Substitutions in a minibinder against dihydrofolate reductase

The surface covered by the binder is a mixed patch on dihydrofolate reductase from an Oscillospiraceae bacterium. It consists of a short helix with charged side chains and a neighboring stretch where acidic residues surround an exposed phenylalanine. The binder is a helical protein of 82 residues. All structures and outcomes here come from a prediction model, and real binding may differ.

Target sequence: MFTIIAAIGRSNELGKDGDLIWHLPSDMKFFRETTSGHTIIMGRKTFESLGRVLPNRHHVVLTHADESFFPEEVEVVHSFAEVYTKYRDVDEDVFIIGGGEIYRLFFSYAEKMYLTQVNEIHFNADTFFPEIDARNWDVRDLMKIDEDGHQAVIREYIRKK

Starting binder: SSEAERLARIEELLKEYAREAFERRGGKVESLSEFYDILYEALKRLLAELAAGKSPEEQERIKKLVRRARNEKFDEIKEMLQ

At the start, the binder's second helix sets Y36 and Y40 against target E48, and Y40, L43 and K44 against target F69. Its third helix follows the target from D66 to E72. Each design is made from, and compared with, the best one so far, called the working design. Substitutions always refer to the binder.

K44R leaves predicted binding about the same. The lysine, in the second helix, packs against target F69, while the arginine only grazes that ring. Both side chains are long and positive, and the looser contact seems to matter little here. The starting binder remains the working design.

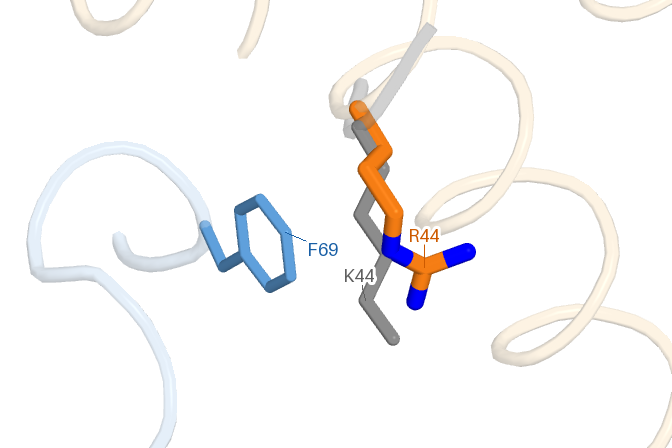
K44R beside target F69, with the old side chain in gray, the new one in orange and target residues in blue. In every panel, a dashed line is a polar contact in that particular model; the text counts only contacts that most of the models share.

Y36I is predicted to bind better. In the second helix, the tyrosine rests on target E48 alone, whereas the isoleucine lies against both K45 and E48, whose carbon stems offer a surface for a nonpolar group. Nearby, binder L32 gains contact with target S49, and binder S33 with target D17 and K45. In exchange, binder R67 loses its packing on target E67 and its hydrogen bonds to the backbone of P71 and V74. The smaller side chain may let this end of the helix settle closer. Y36I enters the working design.

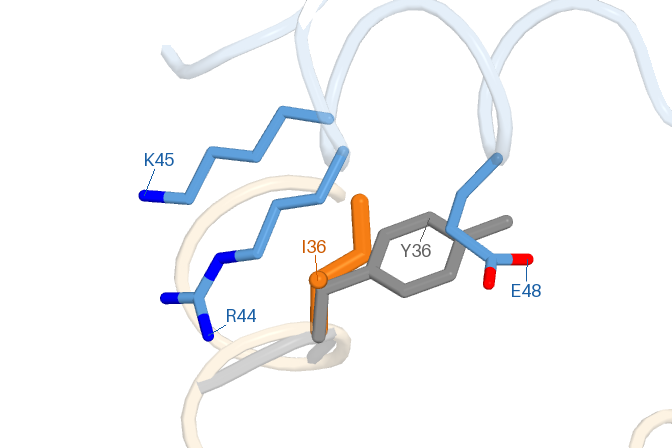
Y36I with target R44, K45 and E48.

With R67H, the modelled interaction gets much weaker. From the third helix, the arginine hydrogen bonds to the backbone of target E67 and F70, packs along S68, F70, P71 and E72, and forms a salt bridge with E72. The histidine variant has no reliable placement on the target. Histidine is shorter and mostly uncharged, so it probably cannot span these partners. R67 stays.

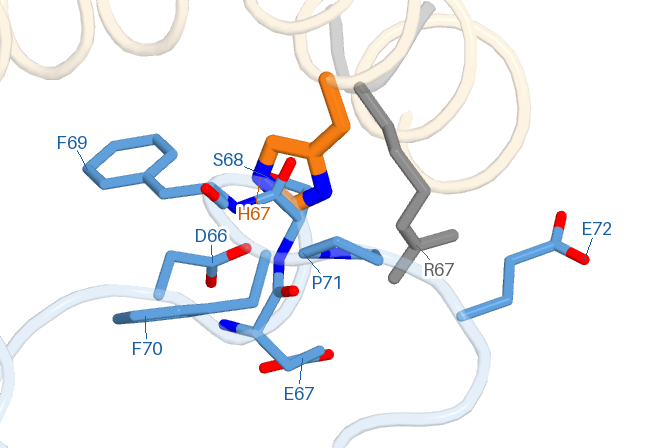
R67H with the target stretch from D66 to E72.

L43R is a far poorer predicted binder. The leucine in the second helix lies against target F69, and with arginine there the model finds no convincing complex. A likely reason is that a long, charged group is costly to bury in a snug nonpolar contact. The leucine is kept.

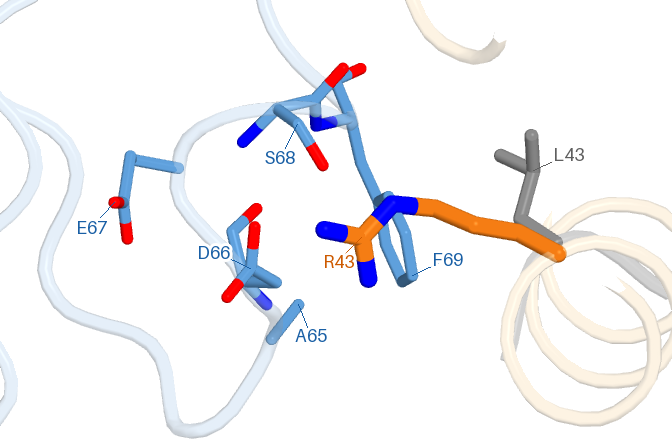
L43R with target residues A65 through F69.

K44R+E60K+D75E is computed to be favorable. Position 44 trades its packing on target F69 for a place near target R44, a like charge that would not be expected to help. Positions 60 and 75, in the third helix, have no lasting target contact before or after. The contacts therefore do not explain the gain. E60K makes the binder more positive, which could suit the acidic target stretch, but it is not tested alone, and K44R by itself was neutral in the starting binder. All three substitutions join Y36I in the working design.

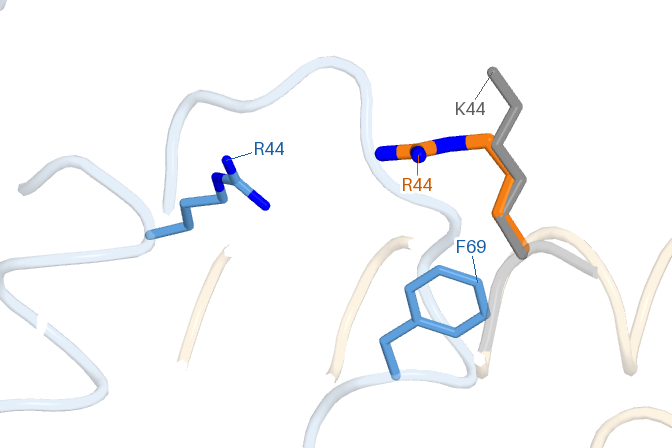
Binder K44R with target R44 and F69.

L47F is predicted to bind much worse. The leucine, further along the second helix, touches target D66 and F69, and the phenylalanine variant cannot be placed with confidence. The position stays nonpolar, so the trouble may be shape, with a broad, rigid ring crowding a space that leucine fits. The substitution is dropped.

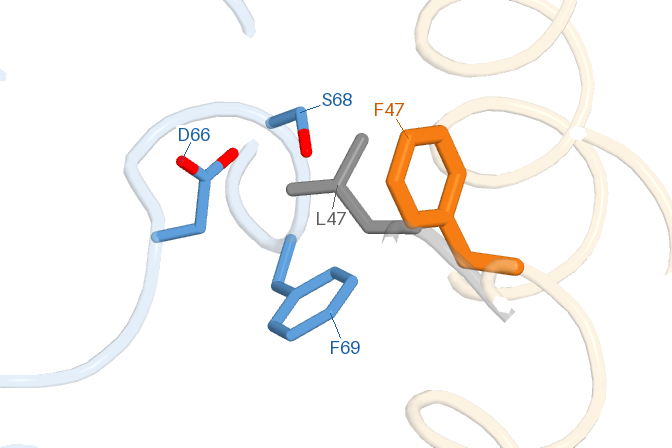
L47F with target D66, S68 and F69.

For Y40L, the modelled interaction becomes far weaker. The tyrosine bridges both parts of the patch, packing on target R44, E48, A65, F69 and F70 and hydrogen bonding to E48. No dependable binding arrangement emerges with leucine, which lacks both the ring's reach and its hydroxyl. Either loss could matter, and Y40 is retained.

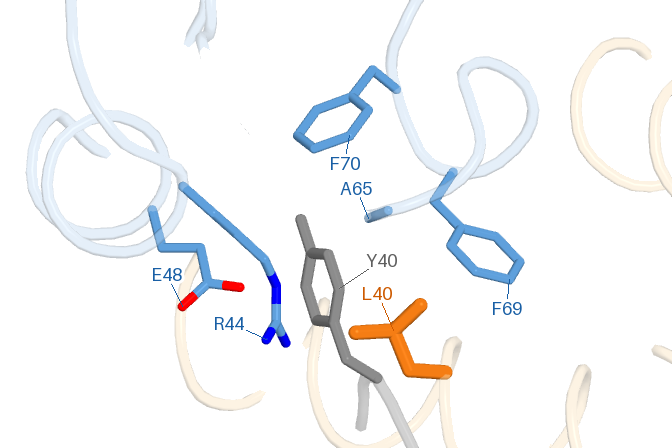
Y40L with target R44, E48, A65, F69 and F70.

S31D+V66I+R70L is computed to be strongly unfavorable. In the working design, S31 in the loop before the second helix touches target D17. On the third helix, V66 packs on target F69 and R70 forms a salt bridge with target E48. The variant has no trustworthy position on the target. It could suffer from an acid placed beside D17, extra bulk at F69 or the missing salt bridge, and these cannot be separated. None of the three is kept.

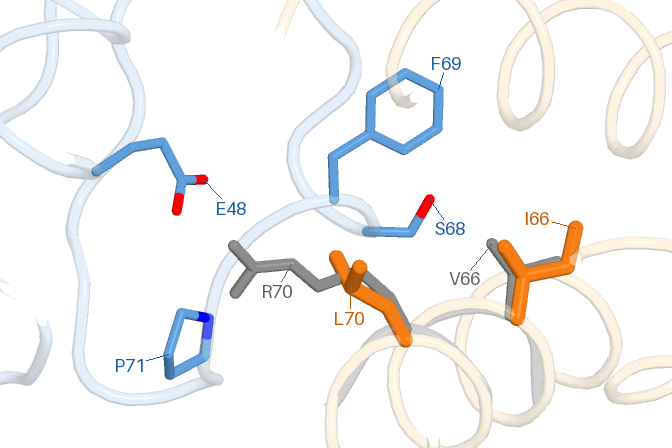
V66I and R70L with target E48, S68, F69 and P71.

L47D makes a much poorer predicted binder. The leucine's contacts with target D66 and F69 give way to an uncertain complex. Aspartate would bring a negative charge next to D66 and offer little nonpolar surface to F69. Taken with L47F, this suggests that the position needs both nonpolar character and a suitable shape, and it remains leucine.

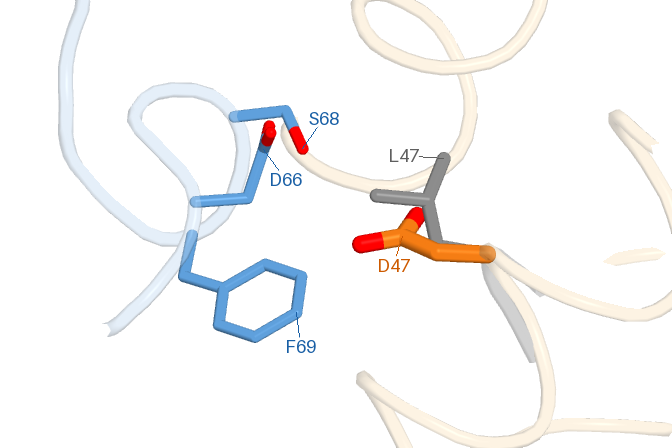
L47D with target D66, S68 and F69.

R67Y is predicted to bind far worse. The arginine's backbone hydrogen bonds and its salt bridge to target E72 have no clear replacement, as the model cannot settle the variant on the target. Tyrosine is larger than histidine and fares poorly too, which points to a need for arginine's flexible reach, positive charge and multiple hydrogen bond donors. The working design is unchanged.

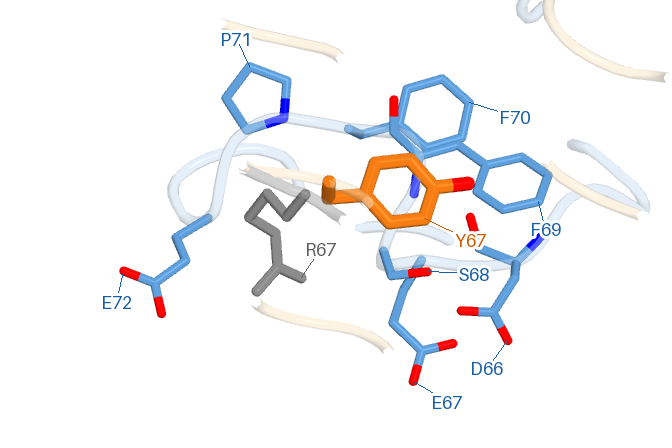
R67Y with target D66 through E72.

R70G weakens the modelled interaction sharply. The arginine pairs with target E48, while the glycine variant yields no credible complex. Glycine removes the charged side chain and also tends to destabilize helices, so the loss might come from the salt bridge, the third helix's structure or both. The arginine stays.

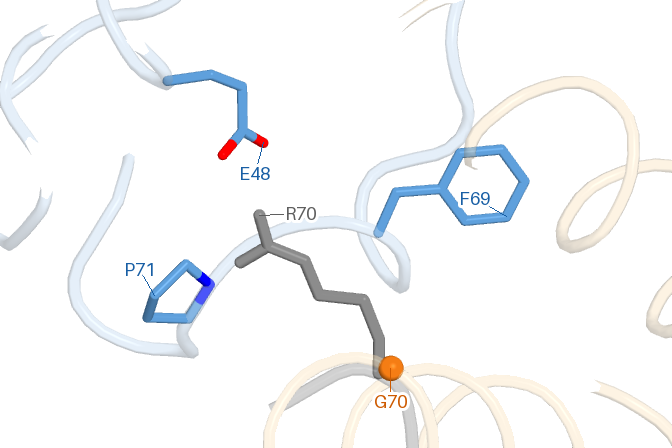
R70G with target E48, F69 and P71.

S33K+D37M+R70K is a far poorer predicted binder. Early in the second helix, S33 packs on target D17 and K45, with a backbone-to-backbone hydrogen bond to D17 and another hydrogen bond to K45. Binder D37 forms salt bridges with target R44 and K45, and binder R70 with target E48. The variant's placement is unreliable. Adding a lysine and removing an acid beside two positive target residues plausibly hurts. R70K preserves charge, but its own effect cannot be read from this combination. The set is discarded.

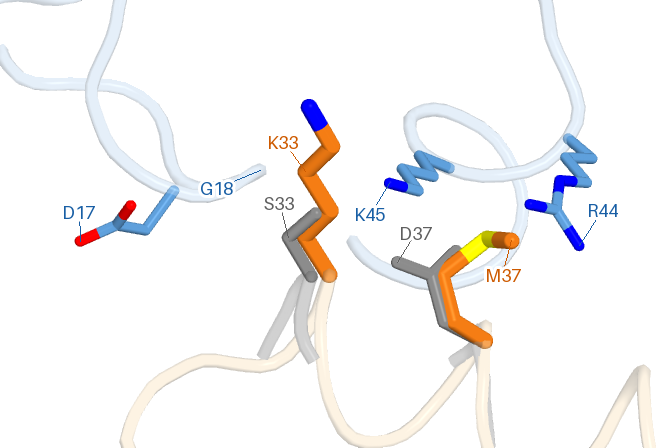
S33K and D37M with target D17, G18, R44 and K45.

The combination L32I+I36W+Y40R is computed to be highly unfavorable. These positions run along one face of the second helix, with L32 on target D19 and S49, I36 on target K45 and E48, and Y40 spanning the middle of the patch. After the change, no binding geometry is well supported. Tryptophan restores bulk where a smaller residue helped, and arginine would put a positive charge near target R44. Either might be responsible, as might the altered branching at 32. None is carried forward.

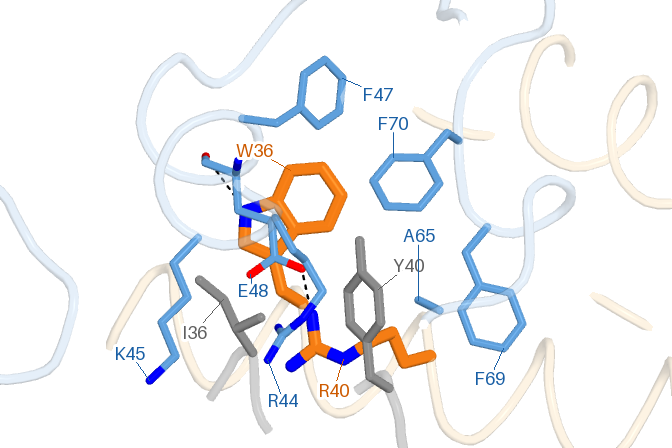
I36W and Y40R with target R44, K45, F47, E48, A65, F69 and F70.

With L32N+I36E+D37P, the binder is predicted to bind much worse. Two nonpolar residues that cover the target around K45, E48 and S49 become polar, and the acid that pairs with target R44 and K45 is removed. The model gives no firm complex. Glutamate at 36 might repel target E48, and proline could distort the second helix, but no single cause can be assigned. The working design stands.

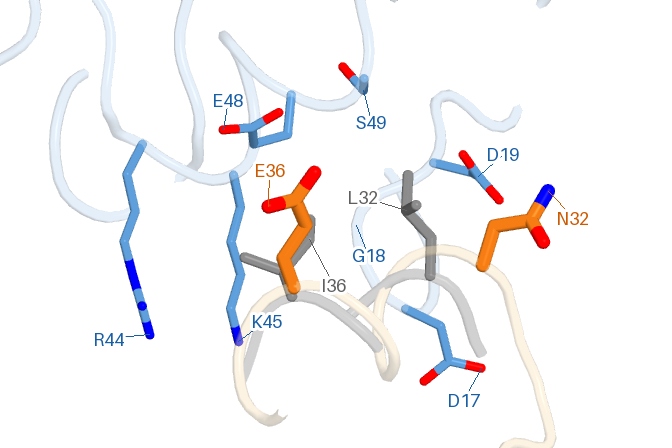
L32N and I36E with target D17, D19, K45, E48 and S49.

E11K+L43Y+R44A leaves the modelled interaction far weaker. Binder E11, in the first helix, has no persistent target contact, L43 packs on target F69, and binder R44 sits near the target's own R44. The variant finds no secure seat. Crowding by tyrosine at 43 would agree with the result for L43R, although the other two substitutions may contribute. All three are set aside.

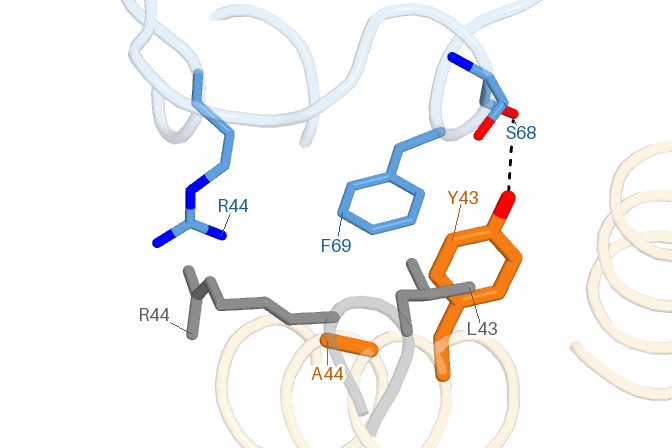
Binder L43Y and R44A with target R44, S68 and F69.

R70M is computed to be very unfavorable. Methionine keeps much of the arginine's length and suits a helix, but it cannot form the salt bridge with target E48, and the variant has no well-defined place on the target. Alongside R70G, this suggests that the charged, hydrogen-bonding tip matters, beyond simply filling space or supporting the helix. R70 is retained.

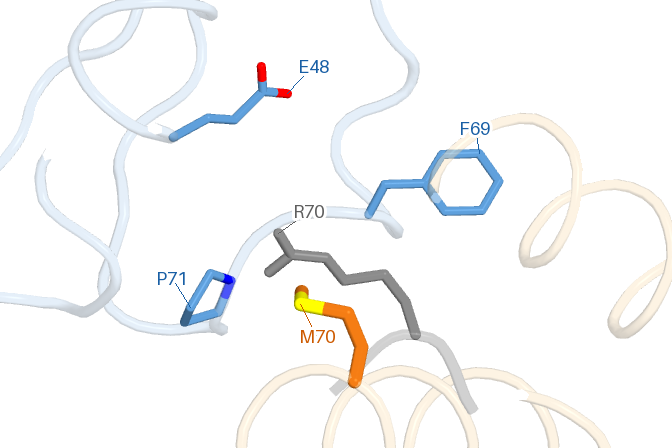
R70M with target E48, F69 and P71.

N71Q is a better predicted binder. The asparagine in the third helix only brushes target P71, and the glutamine makes no consistent target contact, so direct contacts do not account for the improvement. Glutamine generally favors helices more than asparagine does and may steady the segment carrying binder R67 and R70. N71Q becomes part of the working design.

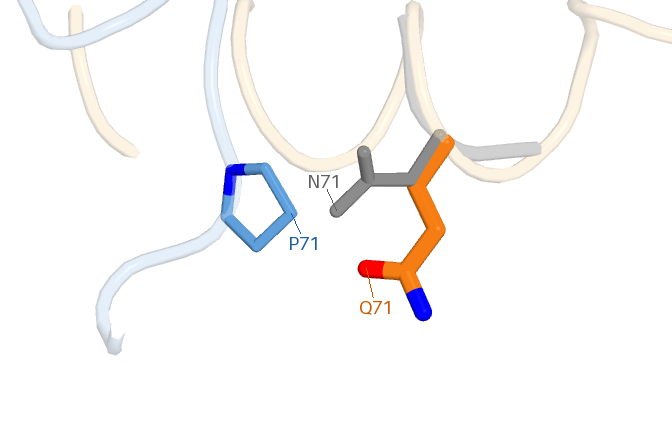
Binder N71Q beside target P71.

S33Y+Y40L+R67H is predicted to bind far worse. It puts a large ring where the serine fits against target D17 and K45, removes the tyrosine that hydrogen bonds to target E48, and replaces the arginine that grips target E67 to E72. The resulting complex is too uncertain to read contacts from. Y40L and R67H were each strongly unfavorable alone in earlier predictions, so little can be learned about S33Y. The combination is not kept.

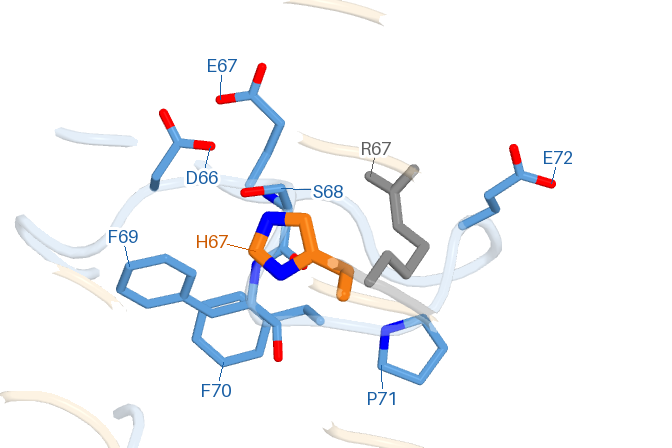
R67H with target residues D66 to E72.

The best design overall is the one produced by N71Q, carrying Y36I+K44R+E60K+N71Q+D75E. It is a far better predicted binder than the start, and its interface is modelled with confidence.

Final binder: SSEAERLARIEELLKEYAREAFERRGGKVESLSEFIDILYEALRRLLAELAAGKSPEEQKRIKKLVRRARQEKFEEIKEMLQ

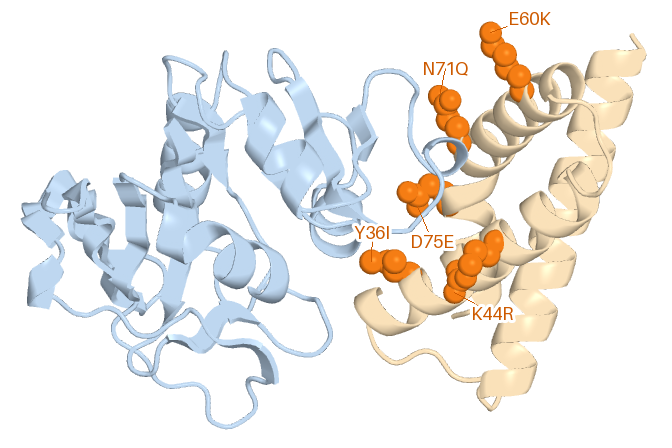
The whole final complex, with the target in pale blue, the binder in pale orange and side chains that differ from the start as orange spheres.

The predictions favor a binder that surrounds target F69 with well-fitted side chains and meets the charges on either side. In the final model, binder Y40, L43, R44, L47 and V66 all pack on that ring. Tyrosine is favored at 40, where it also hydrogen bonds to target E48, and leucine at 43 and 47. Arginine is favored at 67, for the target's backbone and E72, and at 70, for target E48 and the backbone of F69. Binder K63 pairs with target D66 and E67, though it was never varied.

At the other end of the patch, the predictions favor compact isoleucine over tyrosine at 36, against target K45 and E48. Around it, binder L32 touches target D19 and S49, the small S31 and S33 meet target D17, and the acidic D37 pairs with target R44 and K45. Those neighbors were changed only in combinations, so their individual needs are less certain. The predictions argue against charge at 43 or 47, a bulky ring at 47, losing the tyrosine at 40, and uncharged replacements for the arginines at 67 and 70. They also suggest leaving the central contacts intact while exploring positions that scarcely touch the target, where a modest change such as glutamine at 71 can improve predicted binding.